User: The target is a putative conserved bacterial protein containing a double-stranded beta-helix domain. What is its binding site like? Here are the sequences.

Target: MDKYLIKKAEIEAMPGLDKTHFLNQGARRINKSLGDLTGLTGIGFHIIELAPDSESTEYHVHYFEDECVYVLSGEGKVIIDDQEYEISEGDFIGYRAGGLPHTMINSGQEILRCIVTGQRLAHDMADYPKQNKRIYRNIGHAADLVDLSQIAHPSVGQKT

Starting minibinder: SEELEELLDELEEIARRYARGEFRSRREMFRESKRAVEENSALVNKPDVRKKVVEHLRYLADKYVGPEDFEAFRDTVMNGGDDHV

The two are predicted to dock like this:
């Protein structure tokens, strides 16, 4: 764990992991996890690459973790609360915790390359609105995925 | 392949080091295993290789970590359970 610096040539040469989101076959990307390779624990830092027509992830919102994206090259669209916005080189997207659901798609003809970074909290909750699911992530445990329709909201501490 | 066997052996050595108490936490061992997989991404991107690596992680969980920990181990190492966006 002594590596602090990864040079541009090394980053460009690494293959990255080819990932497909478990809820969305169209959400396929190359992921170069520079934060992990340099031992970061509190934040994730990735270079991602999207082929034309690929989505970055499944449409979702995190309730506790901030995330952001910076576009390195290429063009595409970000979808925020079902509204599409054009994005291209040099653009920044801040996905605040508890904000609106979102994803990106490469609607262009070249590779869309982005920096993606976000918090790595011990506990987080996210919704996949189009899948009607919630995921709970708790450090040291497997993620728990539940159907939103099965979640109870009991009244606790209710006054008489 | 020889490259796959080298990766599987590396993952087993990491798990053995964990069993010997050489990591401060299970999380640190999972992250070291994730690093090994990321360093071999061209190999692991092949679907048949990925399947064999996951089977190996189950074996390692059973032998060195705890069978109840397999899914957290797999998720951290293979699925980027704390990846973003």
């Amino acid at each position: 764990m002594d590596k602090y610096l990864i040079k541009k040539a090394e980053i460009e040469a690494m293959p990255g992991l080819d990932k497909t989101h478990f809820l969305n076959q169209g959400a396929r990307r190359i992921n170069k996890s520079l934060g992990d390779l340099t031992g970061l624990t509190g934040i994730g830092f990735h270079i991602i690459e999207l082929a034309p027509d690929s989505e970055s992830t499944e449409y979702h919102v995190h309730y506790f973790e901030d995330e952001c994206v910076y576009v390195l090259s290429g063009e595409g669209k970000v979808i925020i609360d079902d509204q599409e916005y054009e994005i291209s080189e040099g653009d920044f997207i801040g996905y605040r915790a508890g904000g609106l659901p979102h994803t990106m798609i490469n609607s262009g003809q070249e590779i869309l390359r982005c920096i993606v970074t976000g918090q790595r909290l011990a506990h987080d909750m996210a919704d996949y609105p189009k899948q009607n699911k919630r995921i709970y992530r708790n450090i040291g445990h497997a993620a728990d995925l539940v159907d939103l329709s099965q979640i109870a909201h009991p009244s606790v501490g209710q006054k008489t | 392949s020889e490259e796959l066997e080298e990766l599987l052996d590396e993952l087993e050595e990491i798990a053995r080091r964990y069993a010997r108490g050489e990591f401060r936490s299970r999380r640190e061992m999972f992250r070291e295993s994730k690093r090994a997989v990321e360093e071999n991404s061209a190999l692991v991107n092949k679907p048949d290789v990925r399947k064999k690596v996951v089977e190996h992680l189950r074996y390692l969980a059973d032998k060195y970590v705890g069978p109840e920990d397999f899914e957290a181990f797999r998720d951290t190492v293979m699925n980027g359970g704390d990846d973003h966006v």

Advisor: The site combines exposed backbone around target Gly16 and Asp18, hydrophobic Leu17, Leu37 and Ile139, and charged Lys19, Asp36 and Arg120. The structures and binding effects described here may be plausible, but they are computed, not measured.

User: With the starting design as the parent sequence, what does the replacement R35D do?

Advisor: Binder Arg35, in helix 2, rests against target Met1. The variant is inferior by the score and cannot be placed reliably. A short acid may lose that contact and repel target Asp36.

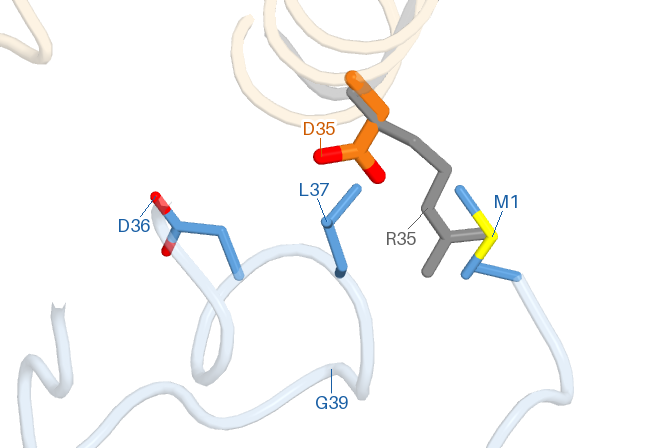
R35D near target Met1, Asp36 and Leu37, with the old side chain gray, the new one orange and target residues blue. The close-ups each come from a single predicted structure, whose polar contacts are dashed; a bond that most other predictions lack is treated as absent in the text.

User: And D75F?

Advisor: Binder Asp75, in helix 4, grazes target Ala143. The replacement is predicted to be neutral and is not kept. The ring meets target Phe22 and Ala143, perhaps offsetting a lost hydrogen bond between binder Gly81 and target Arg137.

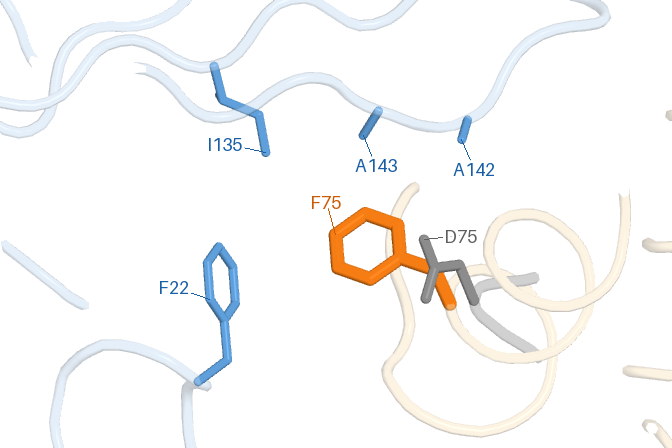
D75F beside target Phe22 and Ala143.

User: What about E32N with N45Y?

Advisor: In helix 2, Glu32 brushes target Met1, while Asn45 touches target Leu17 and hydrogen-bonds to the backbone of Gly16 and Asp18. The modelled interaction gets much weaker, with no dependable arrangement. Tyrosine probably cannot reproduce the amide's bonds, though neither replacement is isolated.

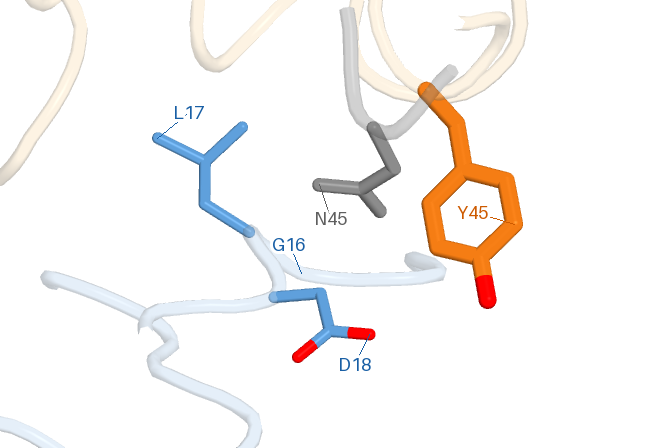
N45Y beside target Gly16, Leu17 and Asp18.

User: How does E38K fare?

Advisor: Binder Glu38, in helix 2, contacts target Leu17 and hydrogen-bonds to Ser33, close to acidic Asp36. This variant underperforms badly in silico, and its placement is uncertain. Reversing the charge might seem attractive beside an acid, but this partly hydrophobic spot apparently disfavors lysine.

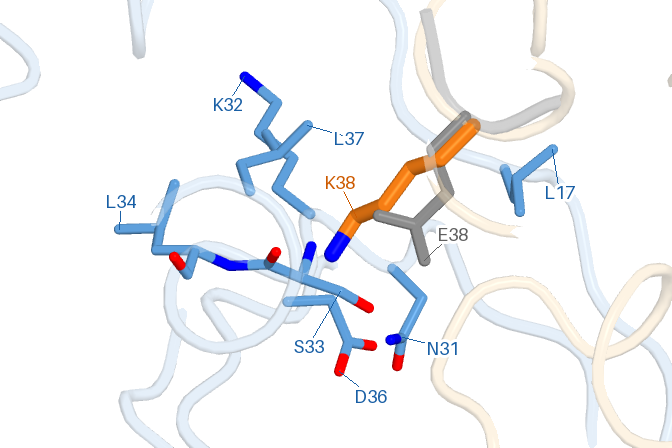
E38K overlaid on the parent pose near target Leu17, Ser33 and Asp36.

User: What happens with R35F and N45H?

Advisor: Binder Arg35 touches target Met1, and binder Asn45 bonds to the target backbone. The variant is expected to be a much weaker binder, and no clear pose emerges. Histidine may misalign those hydrogen bonds, but phenylalanine could contribute too.

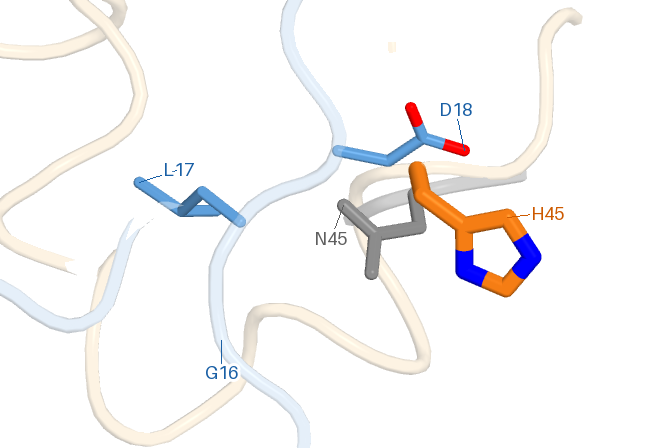
N45H overlaid on the parent pose near target Gly16, Leu17 and Asp18.

User: And E39L?

Advisor: Binder Glu39, in helix 2, only skims target Leu37. The replacement is predicted to be strongly deleterious. With no trustworthy pose, the contacts do not explain why.

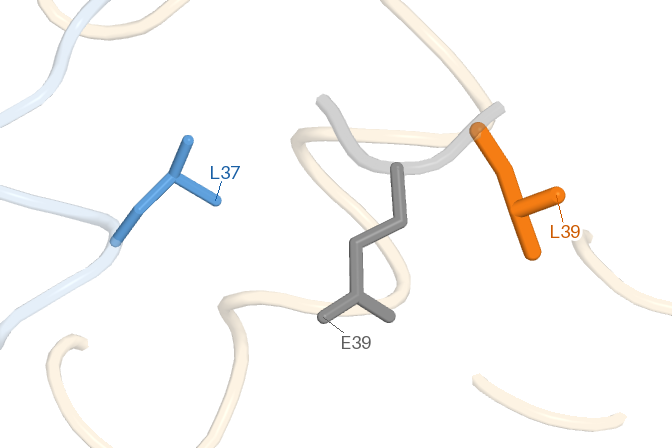
E39L overlaid on the parent pose beside target Leu37.

User: What about R27F with R31E?

Advisor: These helix 2 arginines hydrogen-bond to the target backbone at Thr41 and Leu40 respectively, and the first also touches target Ile139. The modelled interaction gets weaker, leaving the geometry unresolved. Neither new side chain can donate those bonds, which may matter.

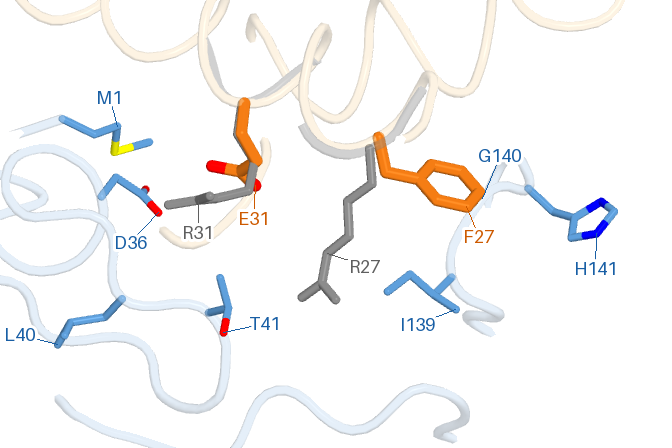
R27F and R31E overlaid on the parent pose near target Leu40, Thr41 and Ile139.

User: How about K34Y with D75V?

Advisor: Binder Lys34, in helix 2, forms a salt bridge with target Asp36 near positive Lys19 and Arg120; binder Asp75 grazes target Ala143. The variant is level by the score, so the parent sequence stays. In a shifted pose, tyrosine contacts target Leu17, Asp36 and Leu37 and bonds to the Ser33 backbone, while valine finds no lasting partner. Binder Arg26 and Arg27 lose hydrogen bonds, possibly cancelling the gains.

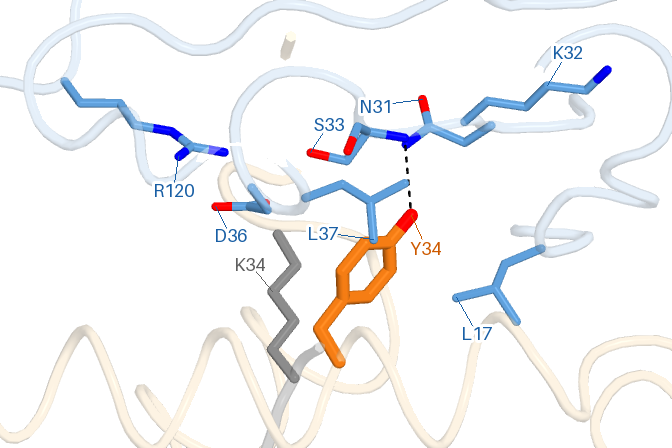
K34Y among target Leu17, Ser33, Asp36 and Leu37.

User: What does S41A do?

Advisor: Binder Ser41, in helix 2, lies against target Gly16 and Leu17, hydrogen-bonding to the glycine's backbone. The variant outperforms in silico and becomes the parent sequence. Alanine keeps both packing contacts, suggesting that the hydroxyl is dispensable and a small, helix-favoring nonpolar residue fits better.

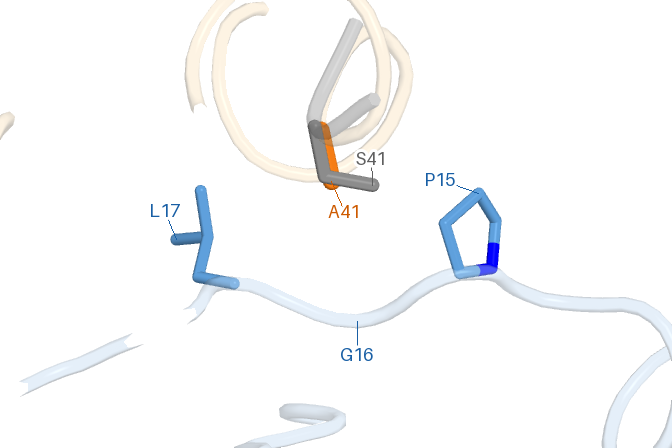
S41A against target Pro15, Gly16 and Leu17.

User: And D83T with H84N?

Advisor: In the binder's tail, Asp83 forms a salt bridge with target Lys19 and touches His46. Binder His84 contacts target Glu67 and Gly118 and hydrogen-bonds with Arg29 and Gln119. This pair is inferior by the score. Threonine only brushes target Tyr128 and Ile135, while asparagine bonds to target His21 and His60, apparently too little compensation for the lost contacts.

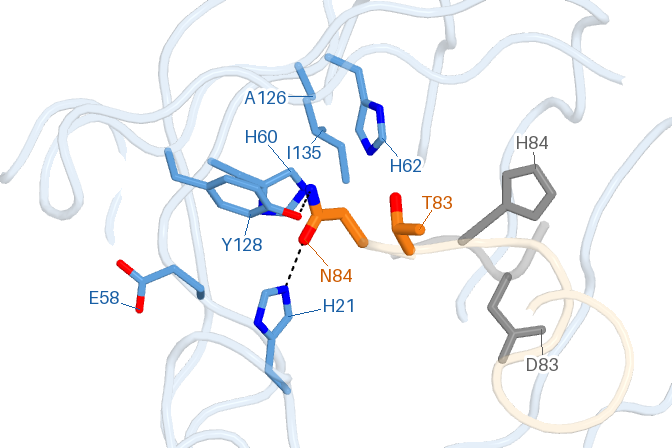
D83T and H84N, with the old binder overlaid on the new pose, near target His21, His60 and Tyr128.

User: What about R26K with R27E?

Advisor: In helix 2, Arg26 bonds to the backbone of target Gly140, and Arg27 touches target Ile139. The modelled interaction gets much stronger, and both replacements carry forward. Lysine has no consistent contact, glutamate still meets Ile139, and binder Arg31 now pairs with target Asp36 and touches Arg120. Less positive charge near target Arg120 may help, though neither replacement can be credited alone.

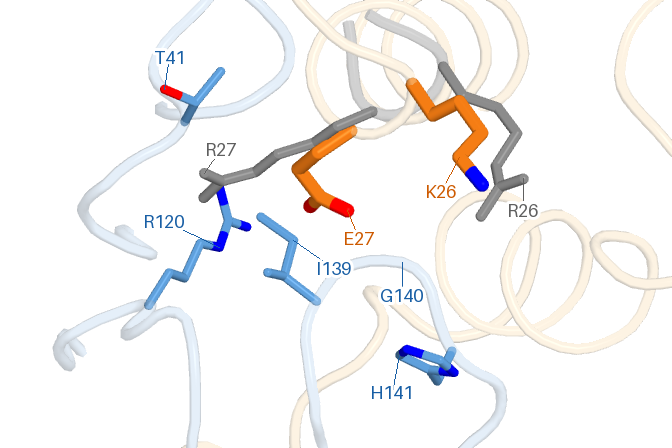
R26K and R27E near target Arg120, Ile139 and Gly140.

User: How do A42S and R50K fare?

Advisor: Binder Ala42, in helix 2, sits against target Pro15; Arg50, in helix 3, bonds to the backbone of target Asp18. The variant is expected to be a weaker binder. Both new residues hardly reach those partners, perhaps because serine is more polar and lysine shorter than their predecessors.

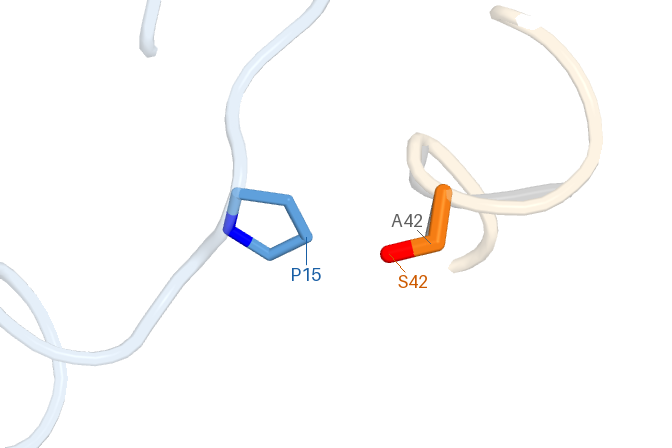
A42S beside target Pro15.

User: And R31W?

Advisor: Binder Arg31 has its salt bridge to target Asp36 and lies against Thr41 and Arg120. The replacement is predicted to be deleterious. Tryptophan touches all three, but its bulk seemingly does not make up for the lost charge pairing.

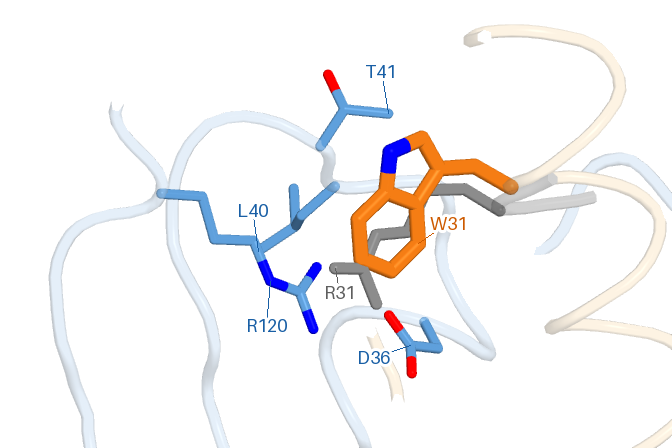
R31W among target Asp36, Thr41 and Arg120.

User: What happens with E38L and E39L together?

Advisor: Binder Glu38 contacts target Leu17, Ser33 and Leu37, bonding to the serine's backbone, and binder Glu39 touches target Leu37. The variant is superior by the score and becomes the parent sequence. Both leucines meet Leu37, and Leu38 also touches target Asp36, although binder Arg31 loses its salt bridge. Hydrophobic packing and less acid near Asp36 may help. Since E39L alone fares so poorly in the starting design, its effect probably depends on the surrounding sequence.

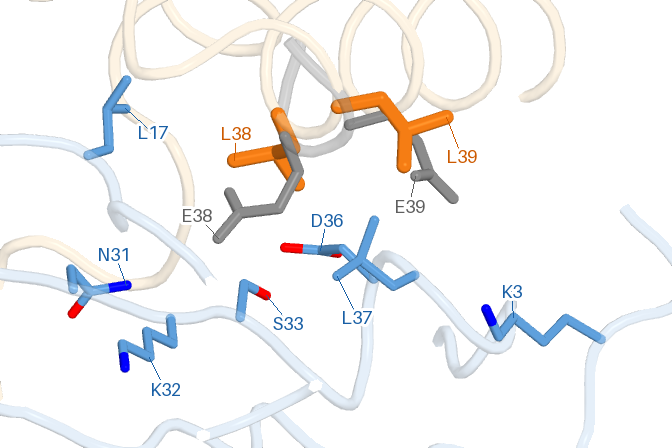
E38L and E39L near target Ser33, Asp36 and Leu37.

User: What about N45Y with N79W?

Advisor: Binder Asn45 still bonds to target Gly16 and Asp18, while the backbone of Asn79, in helix 4, bonds to target Lys19. The pair underperforms severely in silico, without a credible pose. Losing the amide at position 45 is again a plausible cause, though not an isolated one.

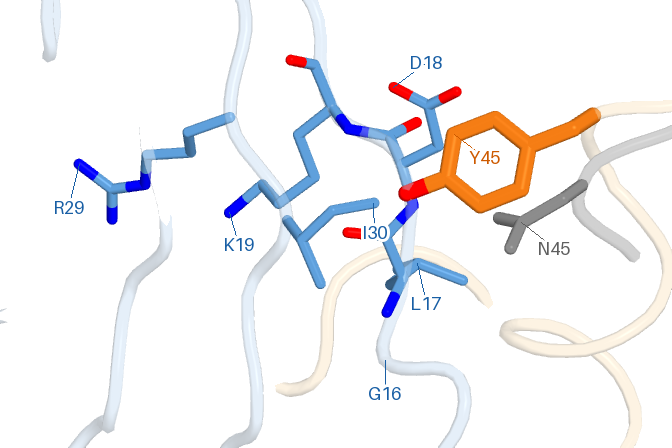
N45Y overlaid on the parent pose near target Gly16, Asp18 and Lys19.

User: And R31P with L38K?

Advisor: Binder Arg31 touches target Thr41, and binder Leu38 meets target Asp36 and Leu37. The modelled interaction gets far weaker, and the complex is poorly defined. Proline may disrupt helix 2, while lysine puts charge beside a hydrophobic patch.

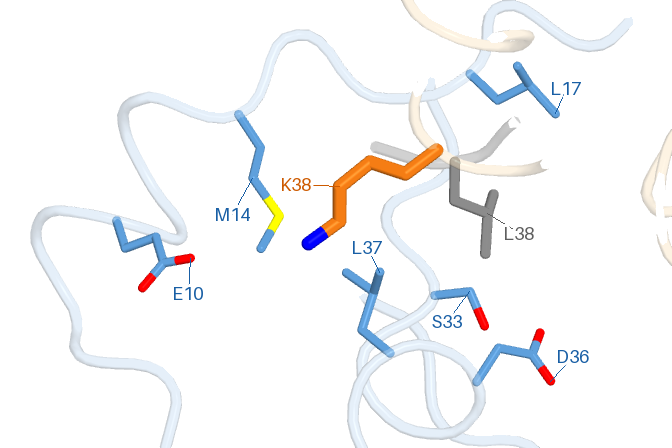
L38K overlaid on the parent pose near target Leu17, Asp36 and Leu37.

User: How about K34Y with N45S?

Advisor: Binder Lys34 pairs with target Asp36, and binder Asn45 bridges the backbone of target Gly16 and Asp18. This variant is far inferior by the score. Tyrosine touches Asp36 without a salt bridge, and serine bonds only to Asp18. Because the earlier variant containing K34Y is neutral, suspicion falls on N45S, though the backgrounds differ.

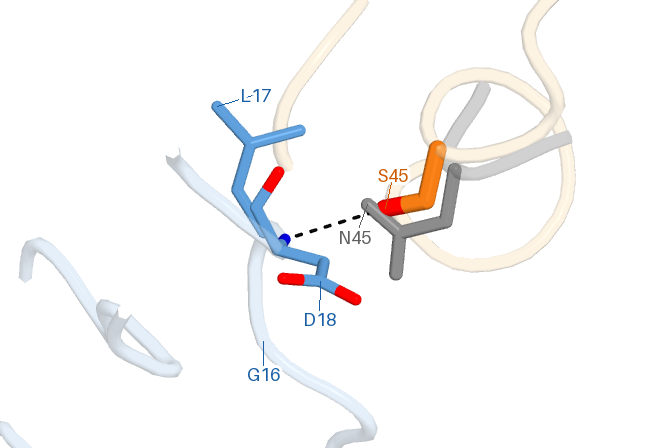
N45S beside target Gly16, Leu17 and Asp18.

User: Which design is best overall?

Advisor: The one carrying R26K, R27E, E38L, E39L and S41A. It is expected to be a much stronger binder than the start, and its interface is modelled with confidence.

Final sequence: SEELEELLDELEEIARRYARGEFRSKEEMFRESKRAVLLNAALVNKPDVRKKVVEHLRYLADKYVGPEDFEAFRDTVMNGGDDHV

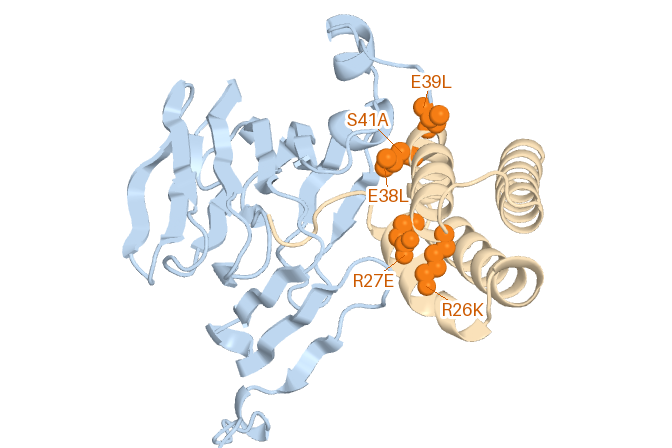
The whole final complex, with the target pale blue, the binder pale orange and side chains that differ from the start as orange spheres.

User: What does this target want from a binder?

Advisor: The predictions favor an interface carried by helix 2, with Asn45 bonding to the target backbone and small alanines at 41 and 42 against target Pro15 to Leu17. They favor leucines together at 38 and 39 against target Leu37, Lys26 together with Glu27, and retaining Arg31 and Arg35. Binder Lys34 supplies a salt bridge to target Asp36, with apparent support from binder Arg50 and the tail's Asp83 and His84.

They disfavor lysine at binder position 38, aspartate at 35, tryptophan at 31, and E39L alone in the starting sequence. Every variant replacing Asn45 also fares far worse, always alongside another replacement, so the predictions favor keeping that amide.